# A helical minibinder for the amidotransferase component of anthranilate synthase

The surface covered by this binder spans a helix, neighboring strands and loops on the amidotransferase component of a bacterial anthranilate synthase. It presents a mixture of nonpolar side chains, polar side chains and exposed backbone. The binder has 65 residues and lays the first of its three helices across this surface.

Target sequence: MKILVFDNYDSFTYNLVQILEQITDGEIDVVRNDQISLEEIAKYDKIILSPGPGIPQEAGILLDLIKTYAPTKPIFGVCLGQQAIAEAFGGSLINLSETYHGVATESHQIKEHAIFKNLPKTLEVGRYHSWAVNPEDFPDELEITSVDDKGMIMSLKHKIYNLHAVQYHPESILTPEGKEILKNFMKI

Starting binder sequence: RREITPEENKLLIFIDEKLSKMAYIKWHPEADKKEYDEAAEQARKAQKELGMDEEFKEYLKALNQ

Co-folded model of the target and the binder:
């Protein structure tokens, strides 16, 4: 099994890689968002979209990757990756007046989602973001699966495709159940 | 909601950064082992400082159940 970690130039990408090494014997390639073509991605069986700075339009081929491969490949998006999945399906982002920078909050599961199998409905999650998915124009093809206390979208999935995302950082020490979330994704 | 102080927040961010640097160096075997050892020591000291806060220790214990 070949796994792509699509690196969006994030400071924490290798925390994510280290967790993936603990949960799979698969071959892991880590490639930055501007150092791989769409055609080269065809060889990978599963794709992990890392966090990253800025917005999805600034992250190399991130949006094109999602549009091209979401129908046929398992994809898990983290932070920027969630935001990119929402935009790829016609949603938009909102800029937060108060930035989350190493903040732990609760995330409440509101719909069935396979990545949360055998986990509590409420999780403590670590957050590093200044953008969030806009709930006002949320795409019809996607489902919101978790929210925080203010109703901010904390996780989502596609209704049909094997496509999942969280706004928080499962690779952070602030997200104690983060490894199990990634393990659940790897089993889908 | 669990309260995380500004000092605890800074230490947690610092730990996440050092752990990521250590993982990067392990993934790139040509990288300087001295840099790995320095990052590991920095992370260990920060974790020890966080571990002295009894409220934070209880928070972490609850999350591991």
């Amino acid at each position: 099994m070949k796994i792509l970690v699509f690196d969006n130039y994030d400071s924490f990408t290798y925390n994510l890689v280290q967790i993936l090494e603990q949960i799979t014997d698969g071959e892991i390639d880590v490639v930055r968002n501007d150092q791989i073509s769409l055609e080269e991605i065809a060889k990978y069986d599963k794709i992990i979209l890392s966090p990253g700075p800025g917005i999805p339009q600034e992250a190399g081929i991130l949006l094109d990757l999602i549009k091209t491969y979401a129908p046929t490949k398992p994809i898990f998006g983290v932070c920027l990756g969630q935001q990119a999945i929402a935009e790829a399906f016609g949603g938009s982002l909102i800029n937060l007046s108060e930035t989350y920078h190493g903040v732990a909050t609760e995330s409440h599961q509101i719909k069935e989602h396979a990545i949360f199998k055998n986990l509590p409905k409420t999780l403590e999650v670590g957050r590093y973001h200044s953008w969030a998915v806009n709930p006002e124009d949320f795409p019809d093809e996607l489902e919101i699966t978790s929210v925080d206390d203010k109703g901010m979208i904390m996780s989502l999935k596609h209704k049909i495709y094997n496509l999942h995302a969280v706004q928080y950082h499962p690779e952070s020490i602030l997200t104690p159940e983060g490894k199990e979330i990634l393990k659940n994704f790897m089993k889908i | 909601r669990r309260e995380i102080t500004p000092e605890e927040n800074k230490l947690l961010i610092f730990i996440d950064e050092k752990l990521s640097k250590m993982a990067y160096i392990k993934w790139h075997p040509e990288a300087d082992k001295k840099e790995y050892d320095e990052a590991a020591e920095q992370a260990r000291k920060a974790q020890k400082e966080l571990g002295m806060d009894e409220e934070f220790k209880e928070y972490l214990k609850a999350l591991n159940q």

All structures and binding effects described here are predicted by computation, and none comes from experiment. Each candidate is made from the baseline, the best design up to that point, and is compared with it. Mutations always refer to the binder.

## The start of helix 1 and the target's strands

The first candidate, N9Y, is predicted to improve binding greatly. Near the start of helix 1, the binder's Asn9 hydrogen-bonds to the backbone of target His101 and Gly102. Tyrosine reaches farther along that strand, bonding to the backbone of target Ala104 and packing against Val103, Ala104 and Leu174. The binder's Tyr59 also gains contact with target Leu174. Reaching Ala104 may anchor this end of the helix better, although this candidate alone cannot separate the hydrogen bond from the packing. N9Y enters the baseline.

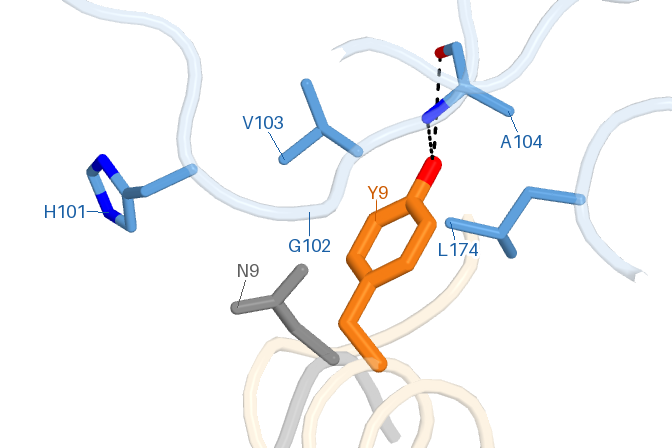
N9Y, with the old side chain in gray, the new one in orange, and target His101, Gly102, Val103, Ala104 and Leu174 in blue. Dashes in these pictures mark polar contacts in a single prediction; a bond that most other predictions lack is treated as absent in the text.

One turn along the helix, I13K gives a large predicted loss. The binder's Ile13 rests against target Gly102 and Tyr128, whereas the lysine variant cannot be placed reliably on the target. A likely reason is that a charged group is costly to bury where a branched hydrocarbon fits. Ile13 stays.

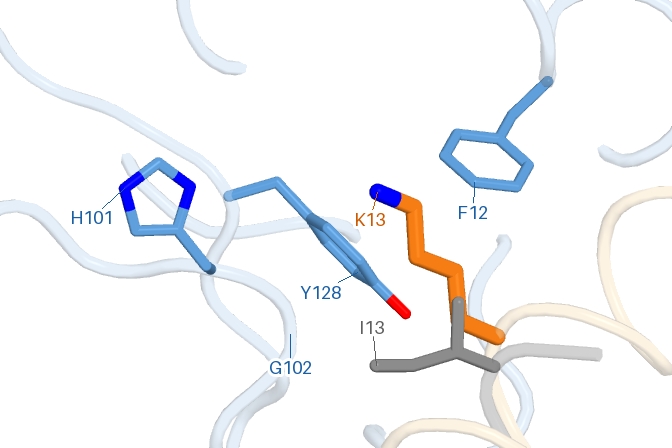
I13K beside target Phe12, His101, Gly102 and Tyr128.

## Helix 3 and the loop around target Leu174

Y59L, in helix 3, is strongly disfavored by the calculation. The binder's Tyr59 hydrogen-bonds to target Glu124 and lies against Glu124, Leu174 and Pro176. Leucine, shorter and without a hydroxyl, makes no lasting contact with the target, and the binder's Ile15 also loses its packing against target Ile173. Tyrosine appears to span a gap that leucine cannot, and it is retained.

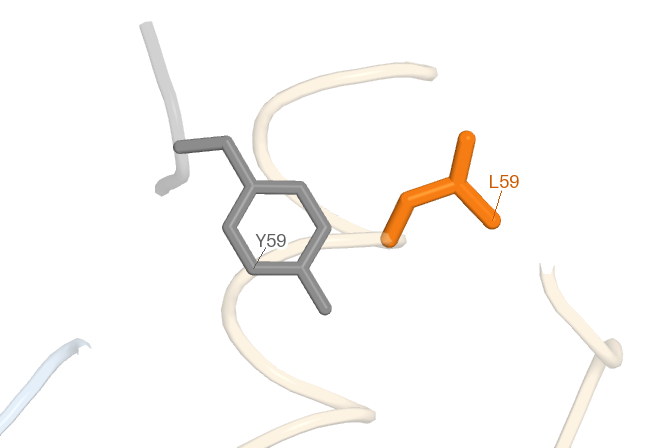
Y59L, with the old binder superimposed on the new pose and no target residue near enough to draw.

## The middle of helix 1 and the start of the target helix

L19Y is expected to make a much weaker binder. Midway along helix 1, the binder's Leu19 only grazes target Asn15, Gln18 and Ile173. Tyrosine still brushes Asn15 and Gln18 but leaves Ile173, as does the binder's Ile15. The larger ring may disturb nearby packing in this sequence, though such light contacts explain little of so large an effect. The baseline is unchanged.

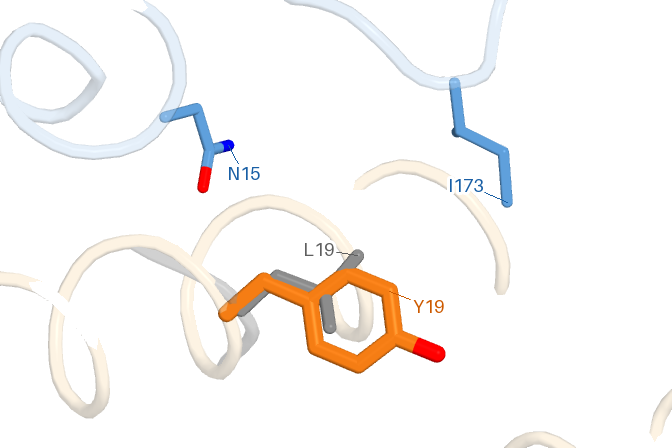
L19Y near target Asn15 and Ile173.

For L19Y+S20N, the predicted effect is positive. The binder's Tyr19 merely skims target Asn15. Next to it, the original Ser20 hydrogen-bonds to the backbone of target Ser11, packs against Phe12 and bonds through its own backbone to Asn15. Asparagine keeps these interactions, adds hydrogen bonds to the backbone of target Tyr14 and Asn15, and packs against both. The binder's Arg1 also meets target Glu124.

Since L19Y alone is disfavored, the predicted gain can be assigned to S20N, at least with Tyr19 present. An amide both donates and accepts hydrogen bonds and reaches farther than a serine hydroxyl, which probably suits the exposed backbone where the target helix begins. Both mutations are carried forward.

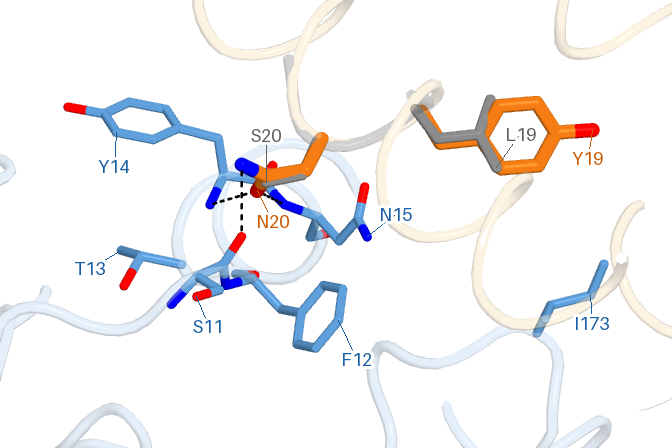
L19Y+S20N with target Ser11 through Asn15 and Ile173.

N20H is predicted to impair binding severely. In place of the network between the binder's Asn20 and the target backbone, the calculation finds no dependable arrangement of the complex. Histidine can form hydrogen bonds, but its ring is larger than an amide and points them differently, so polarity alone seems insufficient. Asn20 remains.

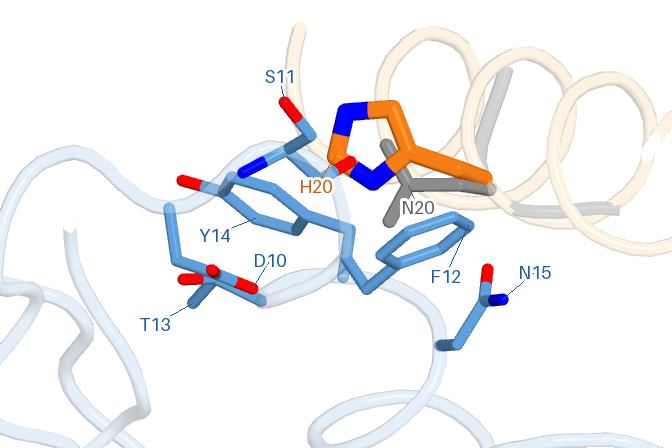
N20H against the target segment from Asp10 to Asn15.

A large predicted loss follows from A23L, a turn farther along helix 1. The binder's Ala23 fits its methyl group against target Tyr14 and Gln18, and with leucine the binding mode becomes uncertain. The helices probably approach too closely here to admit a larger, branched side chain. The baseline keeps alanine.

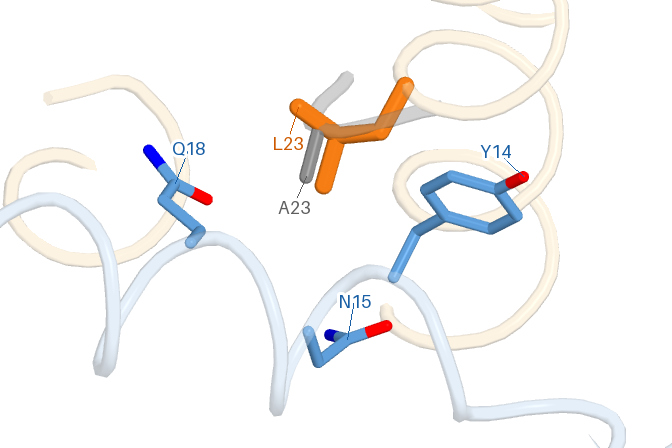
A23L facing target Tyr14, Asn15 and Gln18.

The calculation strongly disfavors N20W. The binder's Asn20 nestles against target Phe12, Tyr14 and Asn15, but no trustworthy complex emerges with tryptophan. The indole is presumably too large for this space and unable to reproduce the amide's bonds to the target backbone. The mutation is discarded.

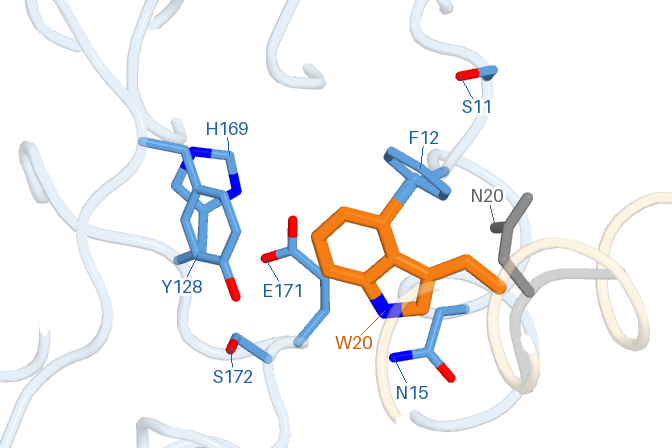
N20W among target Ser11, Phe12, Asn15, Tyr128, His169, Glu171 and Ser172.

## Along the target helix and its flanks

At the far end of helix 1, W27H has a negative predicted effect. The binder's Trp27 spreads across Tyr14, Val17 and Glu21 of the target helix and Ile28 and Val30 of the adjacent strand. Histidine retains packing on target Tyr14 and Val17 and hydrogen-bonds to Glu21, but falls short of the strand. The new bond apparently does not repay the lost nonpolar contact, and Trp27 stays.

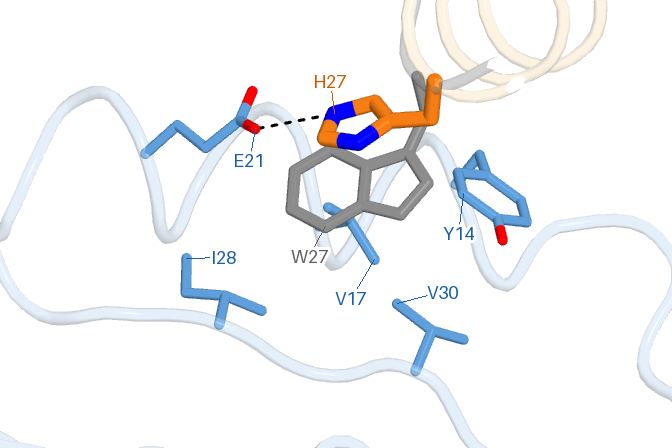
W27H over target Tyr14, Val17, Glu21, Ile28 and Val30.

L63K, in helix 3, leaves predicted binding essentially unchanged. The binder's Leu63 touches target Ile173. Lysine preserves that contact, plausibly through its hydrocarbon stem, and adds a hydrogen bond to the backbone of target Glu171. Such a bond may gain little once competition with water and the ordering of a flexible chain are paid for. Leu63 is kept.

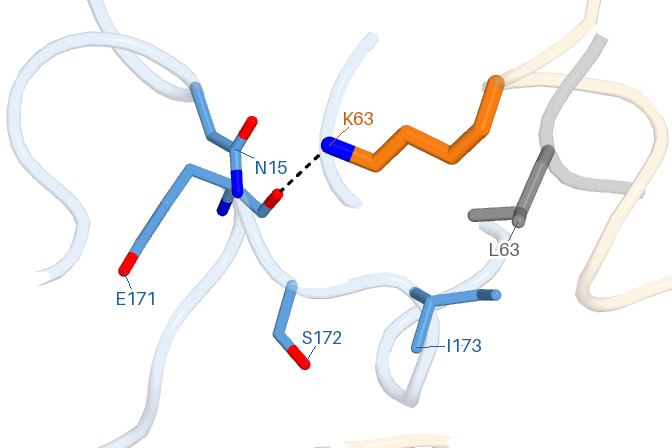
L63K near target Asn15, Glu171, Ser172 and Ile173, with the old binder superimposed on the new pose.

K26R, late in helix 1, is neither favored nor disfavored by the calculation. The binder's Lys26 forms a salt bridge with target Glu21, while arginine makes only glancing contact with it. The ion pair therefore seems to contribute little, as is common on protein surfaces. The baseline retains lysine.

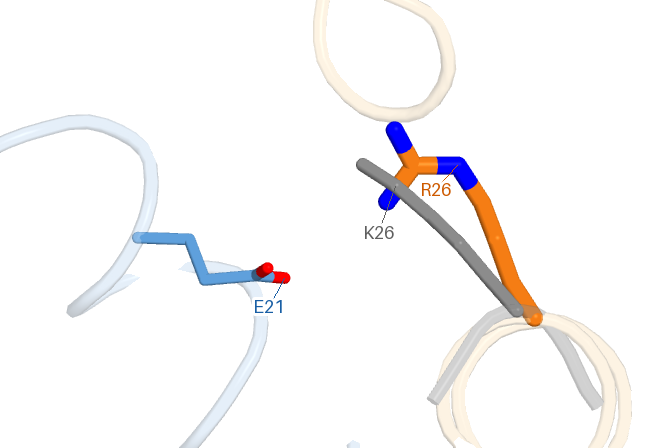
K26R beside target Glu21.

With N20F, the design is expected to be a far weaker binder. The binder's Asn20 bonds to the backbone of target Ser11, Tyr14 and Asn15, and the phenylalanine variant has no well-defined position on the target. A phenyl ring adds bulk and removes the side chain's hydrogen-bonding groups, either of which could be responsible. It is not adopted.

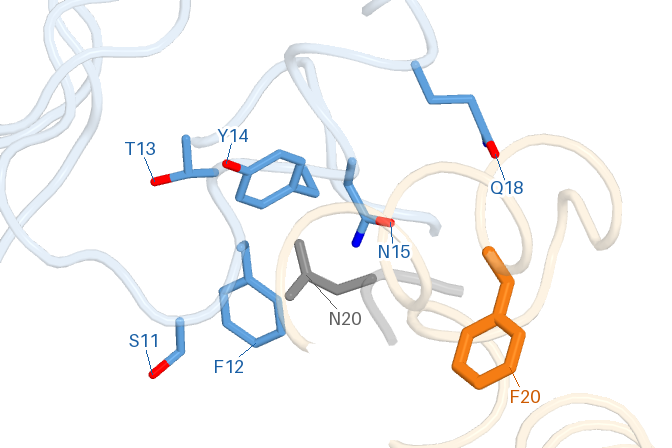
N20F superimposed on the earlier design's pose, with target Ser11 through Asn15 and Gln18.

W27R is predicted to impair binding. Like the binder's Trp27, arginine lies against target Tyr14 and Val17. It adds a salt bridge to target Glu21 and a hydrogen bond to the backbone of Ile28, but gives up packing on Ile28 and Val30. As with histidine, polar interactions seem an incomplete substitute for a broad ring on this largely nonpolar patch. Tryptophan remains.

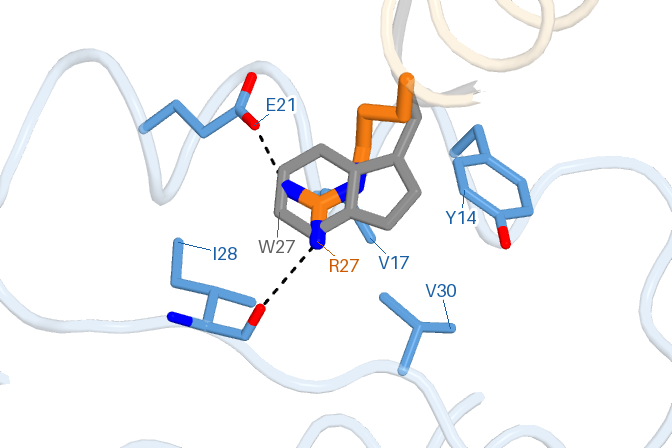
W27R with target Tyr14, Val17, Glu21, Ile28 and Val30.

## Helix 2 and target Ile173

Q47M brings a large predicted gain. In helix 2, the binder's Gln47 has no persistent contact with the target, whereas methionine packs against target Ile173. Elsewhere, the binder's Gln65 gains contact with target Gln22, while packing is lost between binder Asp16 and target Ile173 and between binder Glu17 and target Phe12. Methionine resembles glutamine in length but is nonpolar, so it probably makes a better cover for the isoleucine. Q47M joins the baseline.

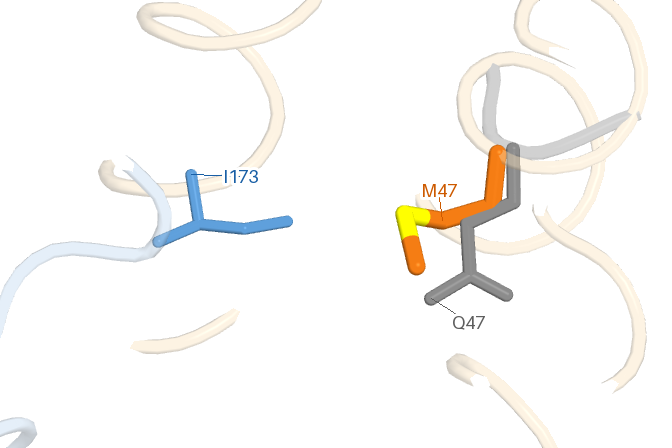
Q47M next to target Ile173.

## Across the binding face of helix 1

The predicted effect of Y9E is about neutral. Glutamate loses the packing of the binder's Tyr9 against target Val103, Ala104 and Leu174, yet keeps a hydrogen bond to the Ala104 backbone. The binder's Asn20 also loses a bond to the backbone of target Thr13 that is present in the current baseline. This suggests that reaching Ala104, which tyrosine and glutamate do and the original asparagine does not, matters more than aromatic packing. Tyr9 is retained.

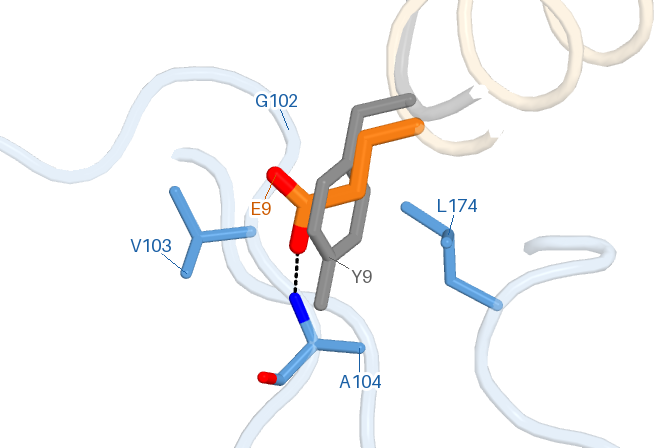
Y9E alongside target Gly102, Val103, Ala104 and Leu174.

N20L produces a large predicted loss. Leucine packs against target Ser11, Phe12 and Tyr14, and its own backbone still bonds to Asn15, but the bonds from the binder's Asn20 to the backbone of target Ser11, Thr13, Tyr14 and Asn15 disappear. Binder Asp16 regains packing on target Ile173, while binder Ile13 leaves target Tyr128. Because leucine is close to asparagine in shape, the missing hydrogen bonds are the likeliest cause. Asn20 stays.

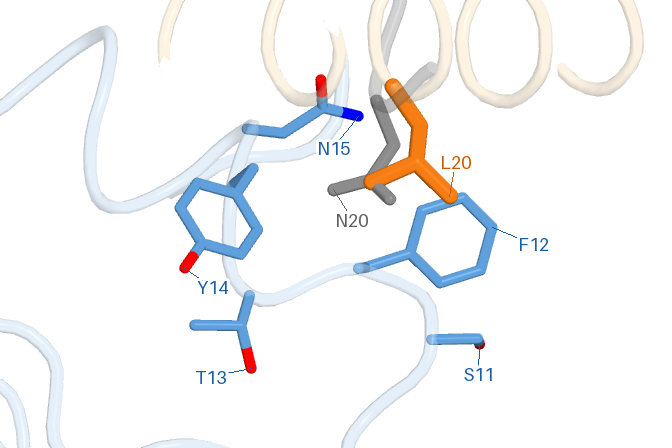
N20L against target Ser11, Phe12, Thr13, Tyr14 and Asn15.

W27D+A62F is heavily disfavored by the calculation. In the baseline, the binder's Trp27 covers the patch around target Val17, and its Ala62, in helix 3, touches target Gln22. The double mutant yields no convincing bound structure. Aspartate may leave the patch uncovered and repel target Glu21, and phenylalanine may crowd Gln22, but their effects cannot be separated. Neither is carried forward.

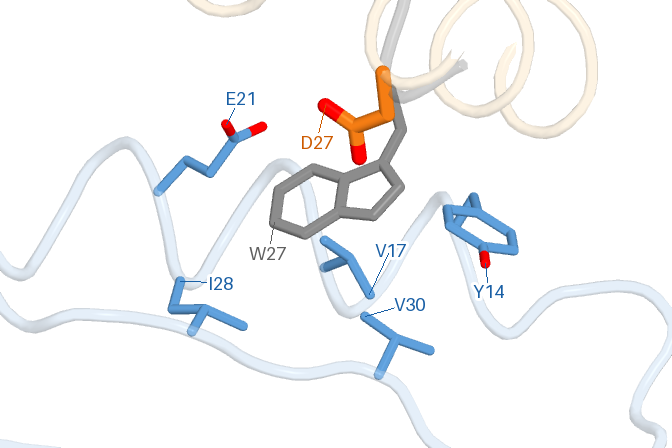
W27D superimposed on the earlier design's pose, with target Tyr14, Val17, Glu21, Ile28 and Val30.

I13L+W27L is expected to give a weaker binder. At binder position 13, leucine keeps isoleucine's contact with target Tyr128 but loses Gly102. At position 27, leucine still meets target Tyr14, Val17 and Glu21 but misses Ile28 and Val30. The binder's Glu17 regains contact with target Phe12. Both replacements are nonpolar, which suggests that shape and reach also matter, although the loss cannot be assigned to either alone. The baseline stands.

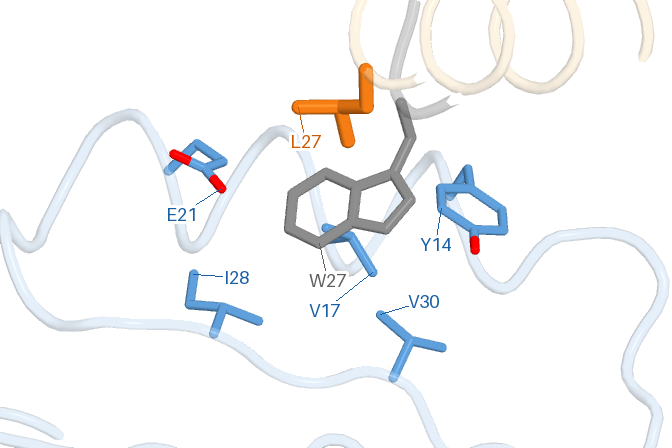
W27L facing target Tyr14, Val17, Glu21, Ile28 and Val30.

## The interface as a whole

The best design of the series is N9Y+L19Y+S20N+Q47M. It is expected to be a much stronger binder than the starting design, and its interface is modelled with confidence.

Final binder sequence: RREITPEEYKLLIFIDEKYNKMAYIKWHPEADKKEYDEAAEQARKAMKELGMDEEFKEYLKALNQ

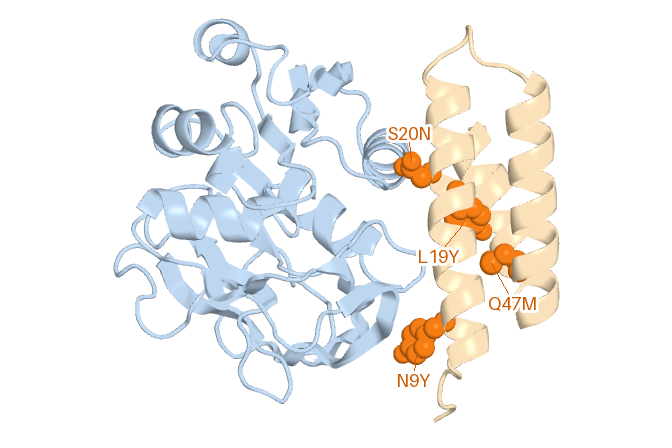
The whole final complex, with the target in pale blue, the binder in pale orange and the side chains that differ from the start as orange spheres.

The predictions favor a helix that hydrogen-bonds to the target's exposed backbone. At binder position 20 they prefer asparagine, whose compact amide engages the start of the target helix. At position 9 they favor a side chain able to bond to the backbone of target Ala104, with tyrosine and glutamate about equal. Between these, the binder's Asp16 bonds to target Tyr128, Ser172 and the Ile173 backbone, although no candidate tests its contribution.

Around these polar contacts, the predictions favor well-fitted packing by the binder: isoleucine at 13 against target Tyr128, a small alanine at 23, a broad tryptophan at 27 spanning helix and strand, and methionine at 47 against target Ile173. Tyrosine is preferred to leucine at binder position 59, though it is not among the final model's main contacts.

The changes predicted to be worth avoiding are rings or leucine at 20, lysine at 13, added bulk at 23, smaller or charged replacements at 27, and tyrosine at 19 without asparagine at 20. The substitutions tried at 26 and 63 make little predicted difference, so the value of a polar contact on this surface appears to depend on where it is made.